Mutating a minibinder against a bacterial AMP-binding enzyme C-terminal domain-containing protein

The target is a bacterial AMP-binding enzyme C-terminal domain-containing protein.

Target sequence: MGRKDGLLKVGGHRINPDEVEEVLMESGLLVEVAVVGIPDTLLGTQLCALGVAKLEGCSEKEIMAFAAQRLPRHKVPGRIQLLPKLPKNWSAKIDRRECERLAMEFRDSG

Starting minibinder sequence: QKLNFSPKDRRFIIYSIRSYLKNGKKTDKKILRKMEKMGKKYAKIDSKTHYYVYVAGDALEGLIPDKNINKLLKLIQ

Here is the predicted structure of the unmutated complex.
Amino acid sequence: MGRKDGLLKVGGHRINPDEVEEVLMESGLLVEVAVVGIPDTLLGTQLCALGVAKLEGCSEKEIMAFAAQRLPRHKVPGRIQLLPKLPKNWSAKIDRRECERLAMEFRDSG
Amino acid sequence: QKLNFSPKDRRFIIYSIRSYLKNGKKTDKKILRKMEKMGKKYAKIDSKTHYYVYVAGDALEGLIPDKNINKLLKLIQ
Repeated sequence: MGRKDGLLKVGGHRINPDEVEEVLMESGLLVEVAVVGIPDTLLGTQLCALGVAKLEGCSEKEIMAFAAQRLPRHKVPGRIQLLPKLPKNWSAKIDRRECERLAMEFRDSG
Repeated sequence: QKLNFSPKDRRFIIYSIRSYLKNGKKTDKKILRKMEKMGKKYAKIDSKTHYYVYVAGDALEGLIPDKNINKLLKLIQ
């Protein structure tokens, strides 16, 4: 049976968030990153990247530009948000559900 | 709330989507390649405007319902 966990349907595309995360990490600009899908009125689901920058001077624009050069359009996150830290669960792994909640808060706060 | 498209890019996107809707929901590959180039351009300029390039590209590939395409047109204009 094919595994569906971790794959996101964005528009008509099925996207592996791990693949997008790997590309974003190749920028050398991030300590860590989580790519999640959140509800979107135009696409159904929008890709969002939440990241922790290595240096304070890093901008979302730099990371977005890197992603756009390496990924086809449909795999580039629609939003990139830098945070001081990513939420972790009790096992110290990235808490993807909490990342989704945060991404929706950022979408809704404008 | 205002998007930062250049006037040329805005006109191109609007014309392309309207042509798609009028002409049997088909899009020339050259138009899709230009959307990819715009994505790279706007990724460096403004993430909100870049997002609308992304949505427009999906619309031109037939991946967005008509009502959302019309909503997209109103937001871009």

All structures and binding effects here are model predictions and should not be taken as experimental findings.

The first mutant combines Lys44→Gly and Ile45→Thr in the binder's helix 2 with Gly57→Asp in helix 3, and predicted binding is essentially unchanged. Asp57 forms a salt bridge with target Arg73, but Gly44 only grazes target Ala65, and binder Glu36 and Tyr54 each lose some contact with Arg73, so gains and losses may cancel. Thr45 keeps the hydrogen bond to target Lys61, which uses the binder's backbone. The starting sequence remains the working design.

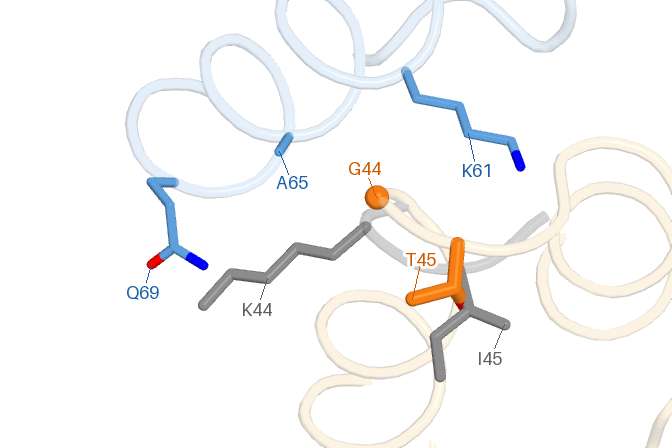
Lys44→Gly and Ile45→Thr near target Lys61, Ala65 and Gln69, with old side chains gray, new ones orange and target residues blue. Only one of the repeated predictions is pictured each time, with dashes for its possible hydrogen bonds; some don't hold up in repeat predictions, and the text doesn't count them.

With Gln1→His at the N-terminus, His50→Arg in helix 3 and Leu63→Asn in a loop, predicted affinity stays about level. His1 reaches target Gly110, while Arg50 adds packing against target Met64 and hydrogen bonds to the target backbone at Arg73 and Pro77. Asn63, however, gives up leucine's contact with target His13. None of these mutations is kept.

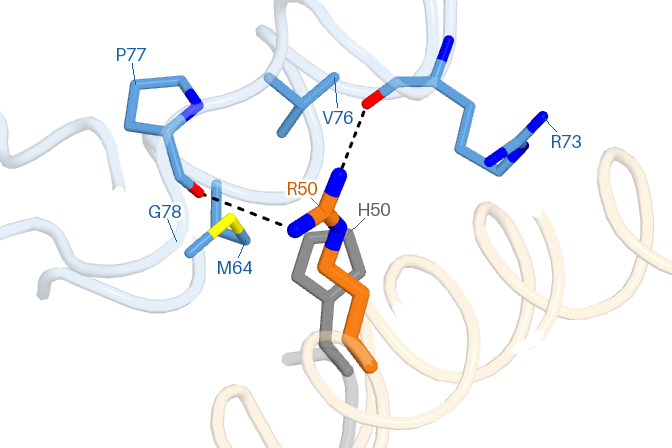
His50→Arg beside target Met64, Arg73, Val76 and Pro77.

Ala43→Met in helix 2 is paired with Val55→Met in helix 3, and predicted affinity falls. Ala43 rests against target Met64, and Val55 against target Leu42 and Leu43. The mutant has no reliable placement on the target. Methionine preserves the hydrophobic character but may be too long for either site, or both.

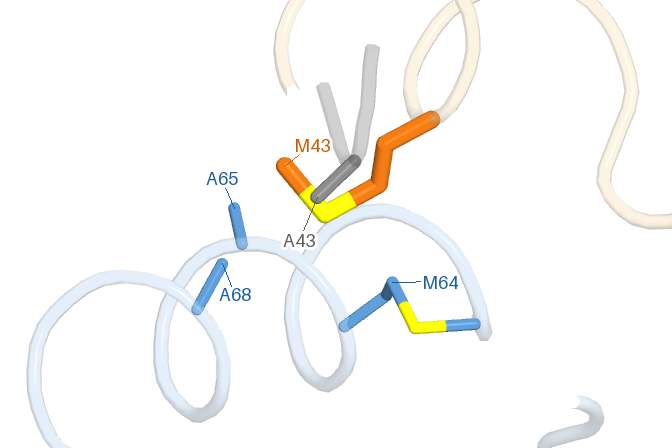
Ala43→Met with target Met64, Ala65 and Ala68.

The mutant carrying Ile45→Ser and Tyr51→Arg is inferior by the score. In the working design, Tyr51 on helix 3 hydrogen-bonds to target Asp40 and lies against that residue, Leu43 and Gln46. The new complex is too uncertain to show what replaces those contacts, and the loss cannot be assigned to either mutation.

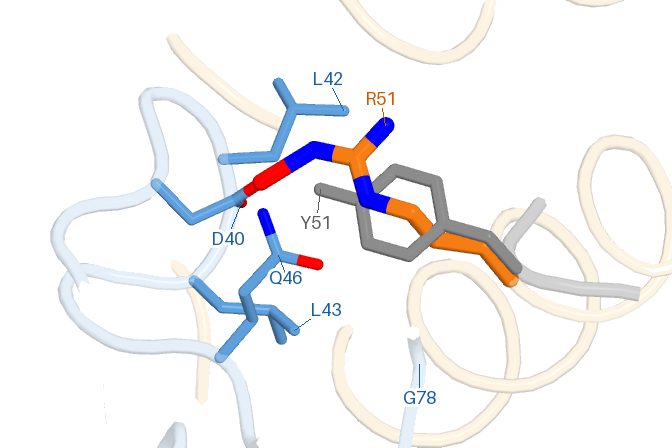
Tyr51→Arg among target Asp40, Leu43 and Gln46.

His50→Arg alone leaves predicted binding about the same. Arginine retains histidine's contact with target Val76, extends to Met64 and hydrogen-bonds to the backbone of Pro77, while binder Tyr54 gains packing against target Arg73. The added contacts bring no clear benefit, so the working design stays as it is.

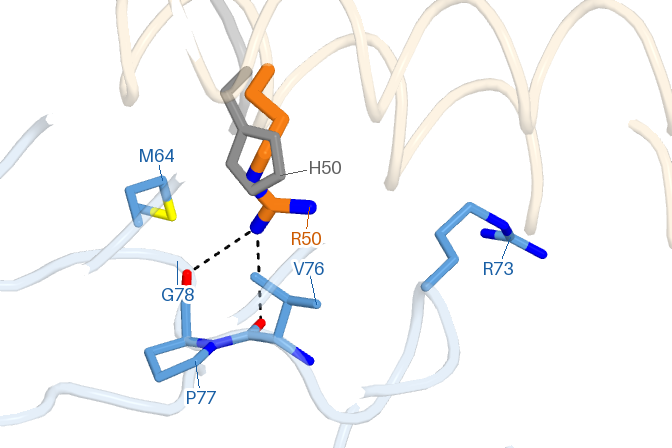
His50→Arg with target Met64, Val76, Pro77 and Gly78.

When His50→Arg comes with Gly57→Ala, predicted affinity rises. The alanine methyl group sits against target Arg73, which glycine hardly reaches, whereas Arg50 now only brushes target Met64, Val76 and Pro77. Since His50→Arg alone is neutral, the comparison points to Ala57, at least alongside Arg50. It may fill a small gap, and alanine also generally stabilizes a helix better than glycine. Both mutations enter the working design.

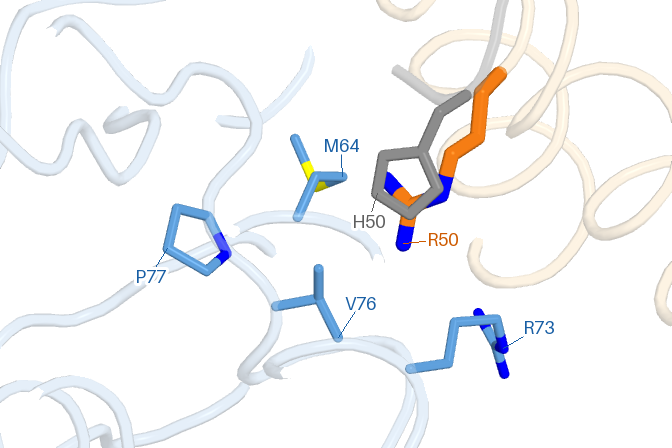
His50→Arg near target Met64, Arg73, Val76 and Pro77.

Arg50→Ile and Tyr51→Thr, together with Asn68→Tyr in helix 4, make predicted affinity fall sharply. Before mutation, Tyr51 spans target Asp40, Leu43, Gln46 and Gly78, and Asn68 touches target Leu42 and hydrogen-bonds to its backbone. No dependable complex emerges afterward. Threonine may be too short to cover tyrosine's patch, and adjacent beta-branched residues could weaken helix 3, but neither effect is isolated.

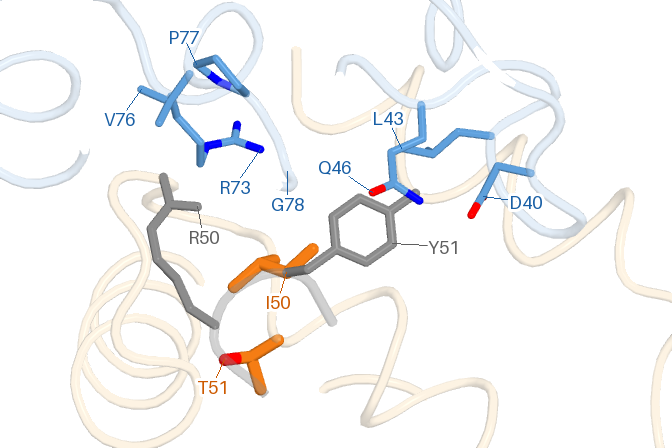
Arg50→Ile and Tyr51→Thr laid onto the earlier design's pose, near target Asp40, Leu43, Gln46 and Val76.

Predicted binding is reduced with Tyr51→Glu and Asn68→Met. The bound arrangement is uncertain, but glutamate would put a negative charge beside target Asp40, and methionine lacks the amide that asparagine can offer the backbone of target Leu42. Either could account for the result.

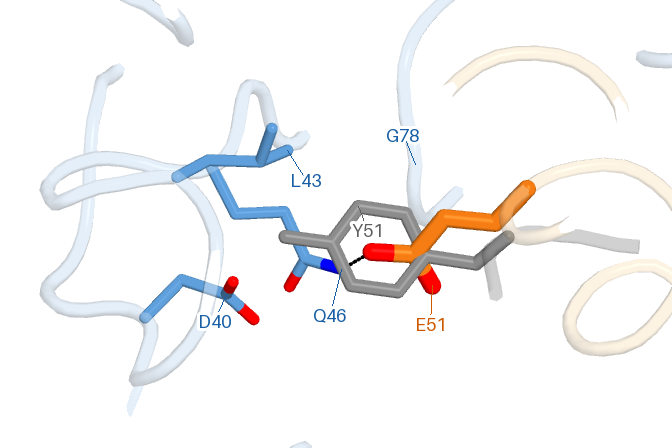
Tyr51→Glu with target Asp40, Leu43, Gln46 and Gly78.

The Ala57→Phe and Leu63→Tyr mutant is far inferior by the score. Ala57 normally meets target Arg73 and Leu63 meets target His13, but with aromatic rings at both positions the binder cannot be placed reliably. Crowding is plausible, particularly where a ring must fit in place of a methyl group.

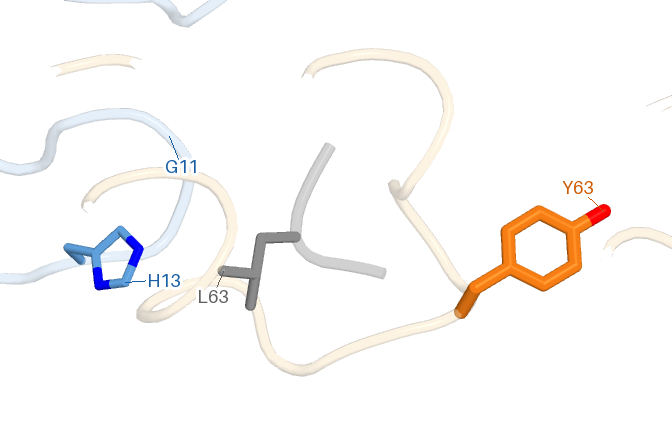
Leu63→Tyr laid onto the earlier design's pose, beside target Gly11 and His13.

With Ala57→Arg by itself, predicted affinity decreases steeply. There is no trustworthy bound structure to inspect, but this time a single mutation is responsible. A long, positively charged side chain probably both crowds and repels target Arg73, whereas the smaller glycine, alanine and aspartate have all been accommodated.

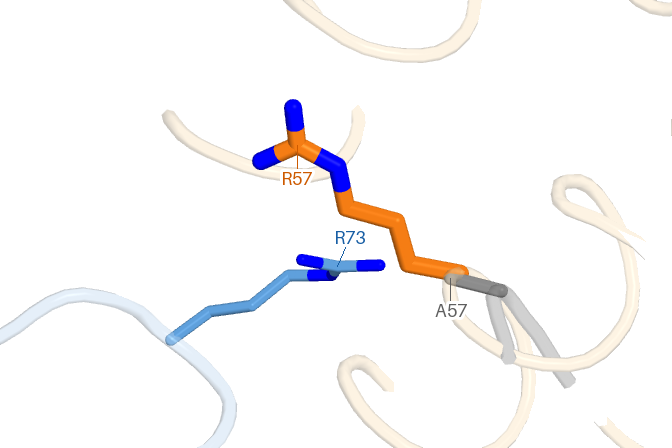
Ala57→Arg next to target Arg73.

Lys71→Thr in helix 4 makes no appreciable difference to predicted affinity. Both side chains lean on target Leu42, suggesting that this contact needs some nonpolar surface but neither lysine's charge nor its length. The working design keeps Lys71.

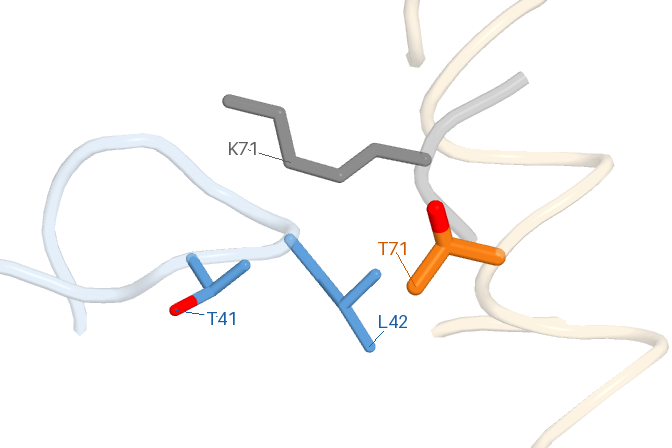
Lys71→Thr beside target Thr41 and Leu42.

For Arg50→Trp, predicted affinity decreases. Tryptophan settles against target Met64 and Val76, which arginine only skims in the working design. An aromatic ring on hydrophobic side chains looks favorable, so the contacts do not explain this result.

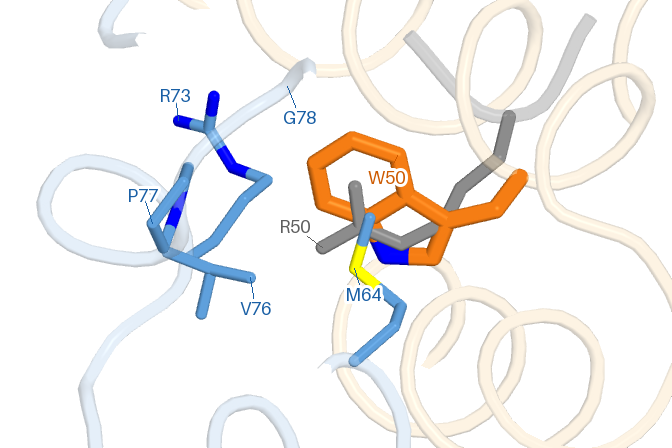
Arg50→Trp among target Met64, Val76 and Pro77.

After Leu72→Arg in helix 4, predicted binding is greatly reduced. Leu72 makes only glancing contact with target Leu42, yet the mutant has no well-defined binding mode. Losing so light a contact seems insufficient as a cause. The leucine may support the binder's own fold, or a charge may be poorly tolerated beside this hydrophobic target loop.

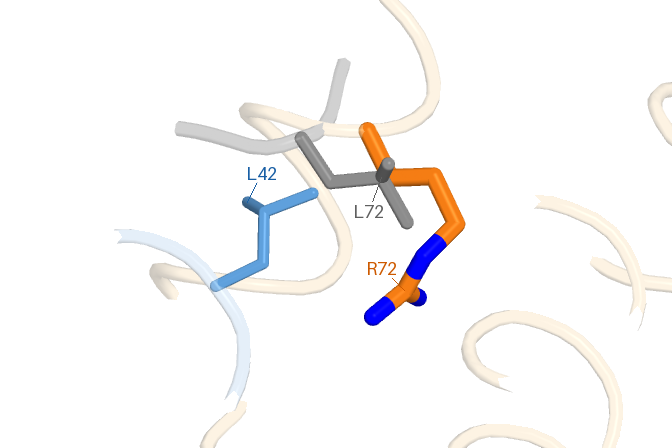
Leu72→Arg near target Leu42.

Tyr51→Arg with Glu61→Asp, both in helix 3, gives a mutant that is superior by the score. Arg51 trades tyrosine's hydrogen bond and much of its packing for a salt bridge with target Asp40, while still touching Gly78. Asp61 maintains the salt bridge to target Arg73 with a shorter side chain. Neither can take sole credit, but the earlier loss with Tyr51→Arg evidently depends on its partner mutation or background. Both are carried forward.

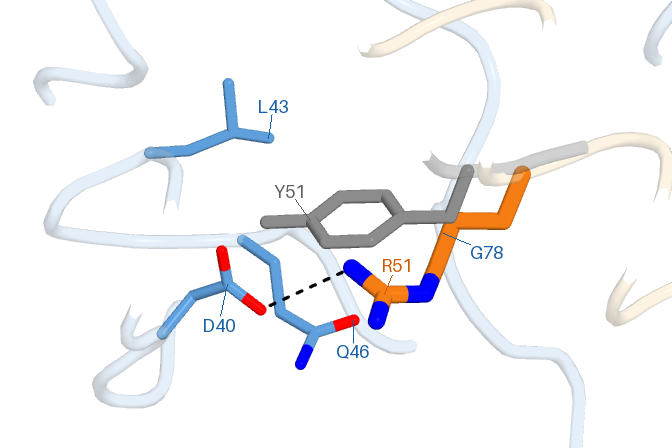
Tyr51→Arg beside target Asp40, Leu43, Gln46 and Gly78.

Leu32→Ile in helix 2 increases predicted affinity. Leucine has no consistent contact with the target, and isoleucine only just reaches target Arg73, which hardly explains the gain. Moving the side chain's branch point might adjust packing within the binder. Ile32 joins the working design.

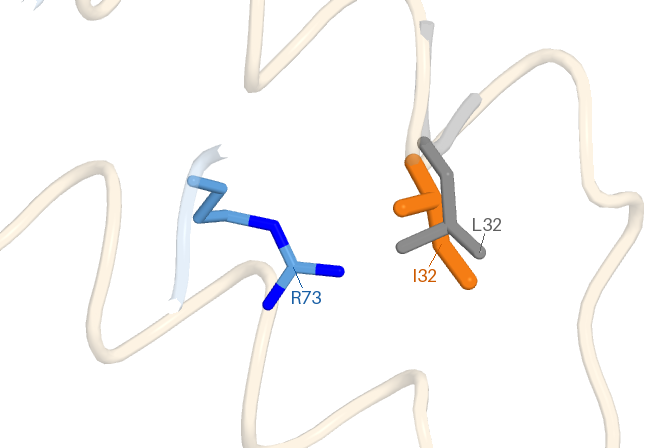
Leu32→Ile with target Arg73.

Ile32→Leu, Arg51→Gln and Asp58→Tyr come together, and predicted affinity falls a long way. In the working design, Arg51 pairs with target Asp40 and hydrogen-bonds to Gln46, while Asp58 on helix 3 touches target Leu43 and forms a salt bridge with Arg73. The mutant's geometry is unresolved, but it removes both charges and reverses a favorable mutation, any of which could contribute.

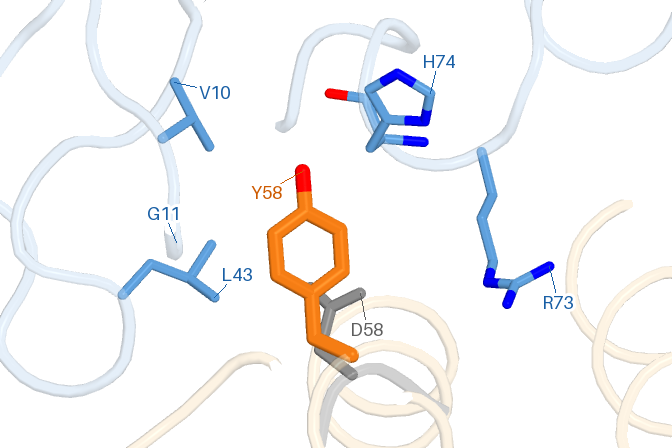
Asp58→Tyr among target Val10, Gly11, Leu43, Arg73 and His74.

With Lys48→Glu, Arg51→Phe and Tyr52→Leu, all in helix 3, predicted binding is improved. Phe51 gives up the salt bridge and lies across target Asp40, Leu43, Gln46 and Gly78, suggesting that broad packing can stand in for polar bonds here. Leu52 touches target Leu42 less than tyrosine does, and position 48 has no persistent target contact before or after. Their separate contributions are unknown, and all three pass into the working design.

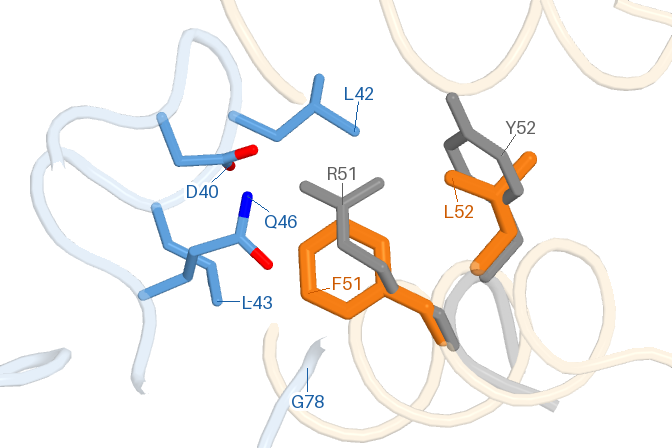
Arg51→Phe and Tyr52→Leu with target Asp40, Leu42, Leu43, Gln46 and Gly78.

Leu52→Asp plus Asp61→Ala is inferior by the score. Position 52 stays at the fringe of target Leu42, while Ala61 loses the salt bridge to target Arg73 and makes no lasting contact in its place. That lost bridge is the most visible explanation, although a carboxylate near the target's leucine may also carry a cost.

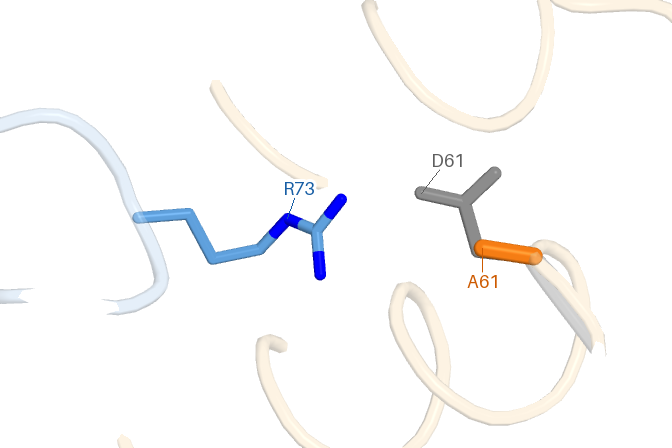
Asp61→Ala near target Arg73.

The best design overall is the working design carrying Leu32→Ile, Lys48→Glu, His50→Arg, Tyr51→Phe, Tyr52→Leu, Gly57→Ala and Glu61→Asp relative to the start. It is far superior to the starting design by the score, and its interface is predicted with confidence.

Final sequence: QKLNFSPKDRRFIIYSIRSYLKNGKKTDKKIIRKMEKMGKKYAKIDSETRFLVYVAADALDGLIPDKNINKLLKLIQ

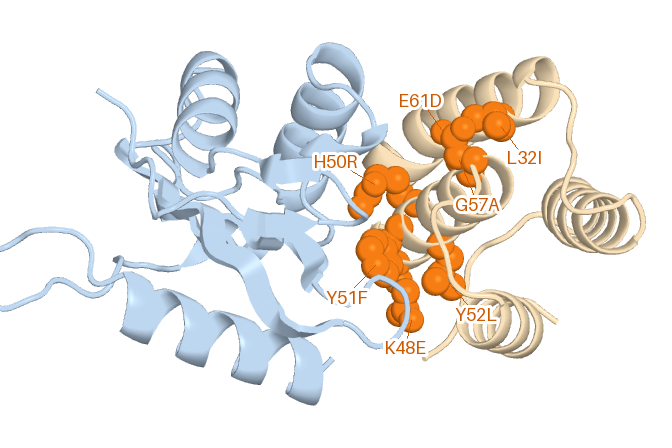
The whole final complex, with the target pale blue, the binder pale orange and side chains that differ from the start shown as orange spheres.

Against this target, the predictions favor a binder that surrounds target Arg73 with acidic side chains and close packing. Binder Glu36, Asp58 and Asp61 supply the salt bridges, while Tyr54 and Ala57 lie against the arginine. Position 57 does best with alanine among the residues tried, and nearby position 32 favors isoleucine over leucine.

At target Leu42 and Leu43, the favored surface is mostly nonpolar, formed by binder Phe51, Val55 and Leu72, with Asn68 bonding to the target backbone. Position 51 appears to suit an aromatic ring or, in some backgrounds, an arginine that pairs with target Asp40. Threonine, glutamate and glutamine there occur only in inferior mutants, always with other mutations.

Along the target helix bearing Lys61, Met64 and Ala68, the modelled contacts come from the backbone of binder Ile45 and from Lys40, Ala43 and Arg50, the last also bonding to the target backbone at Pro77 and Gly78.

The clearest things to avoid in the binder are arginine at 57 or 72 and, less severely, tryptophan at 50, since each lowers predicted affinity alone. With less certainty, the combined mutants also argue against adding bulk at 43, 55, 57 or 63, replacing Asn68, or removing the acids at 58 and 61.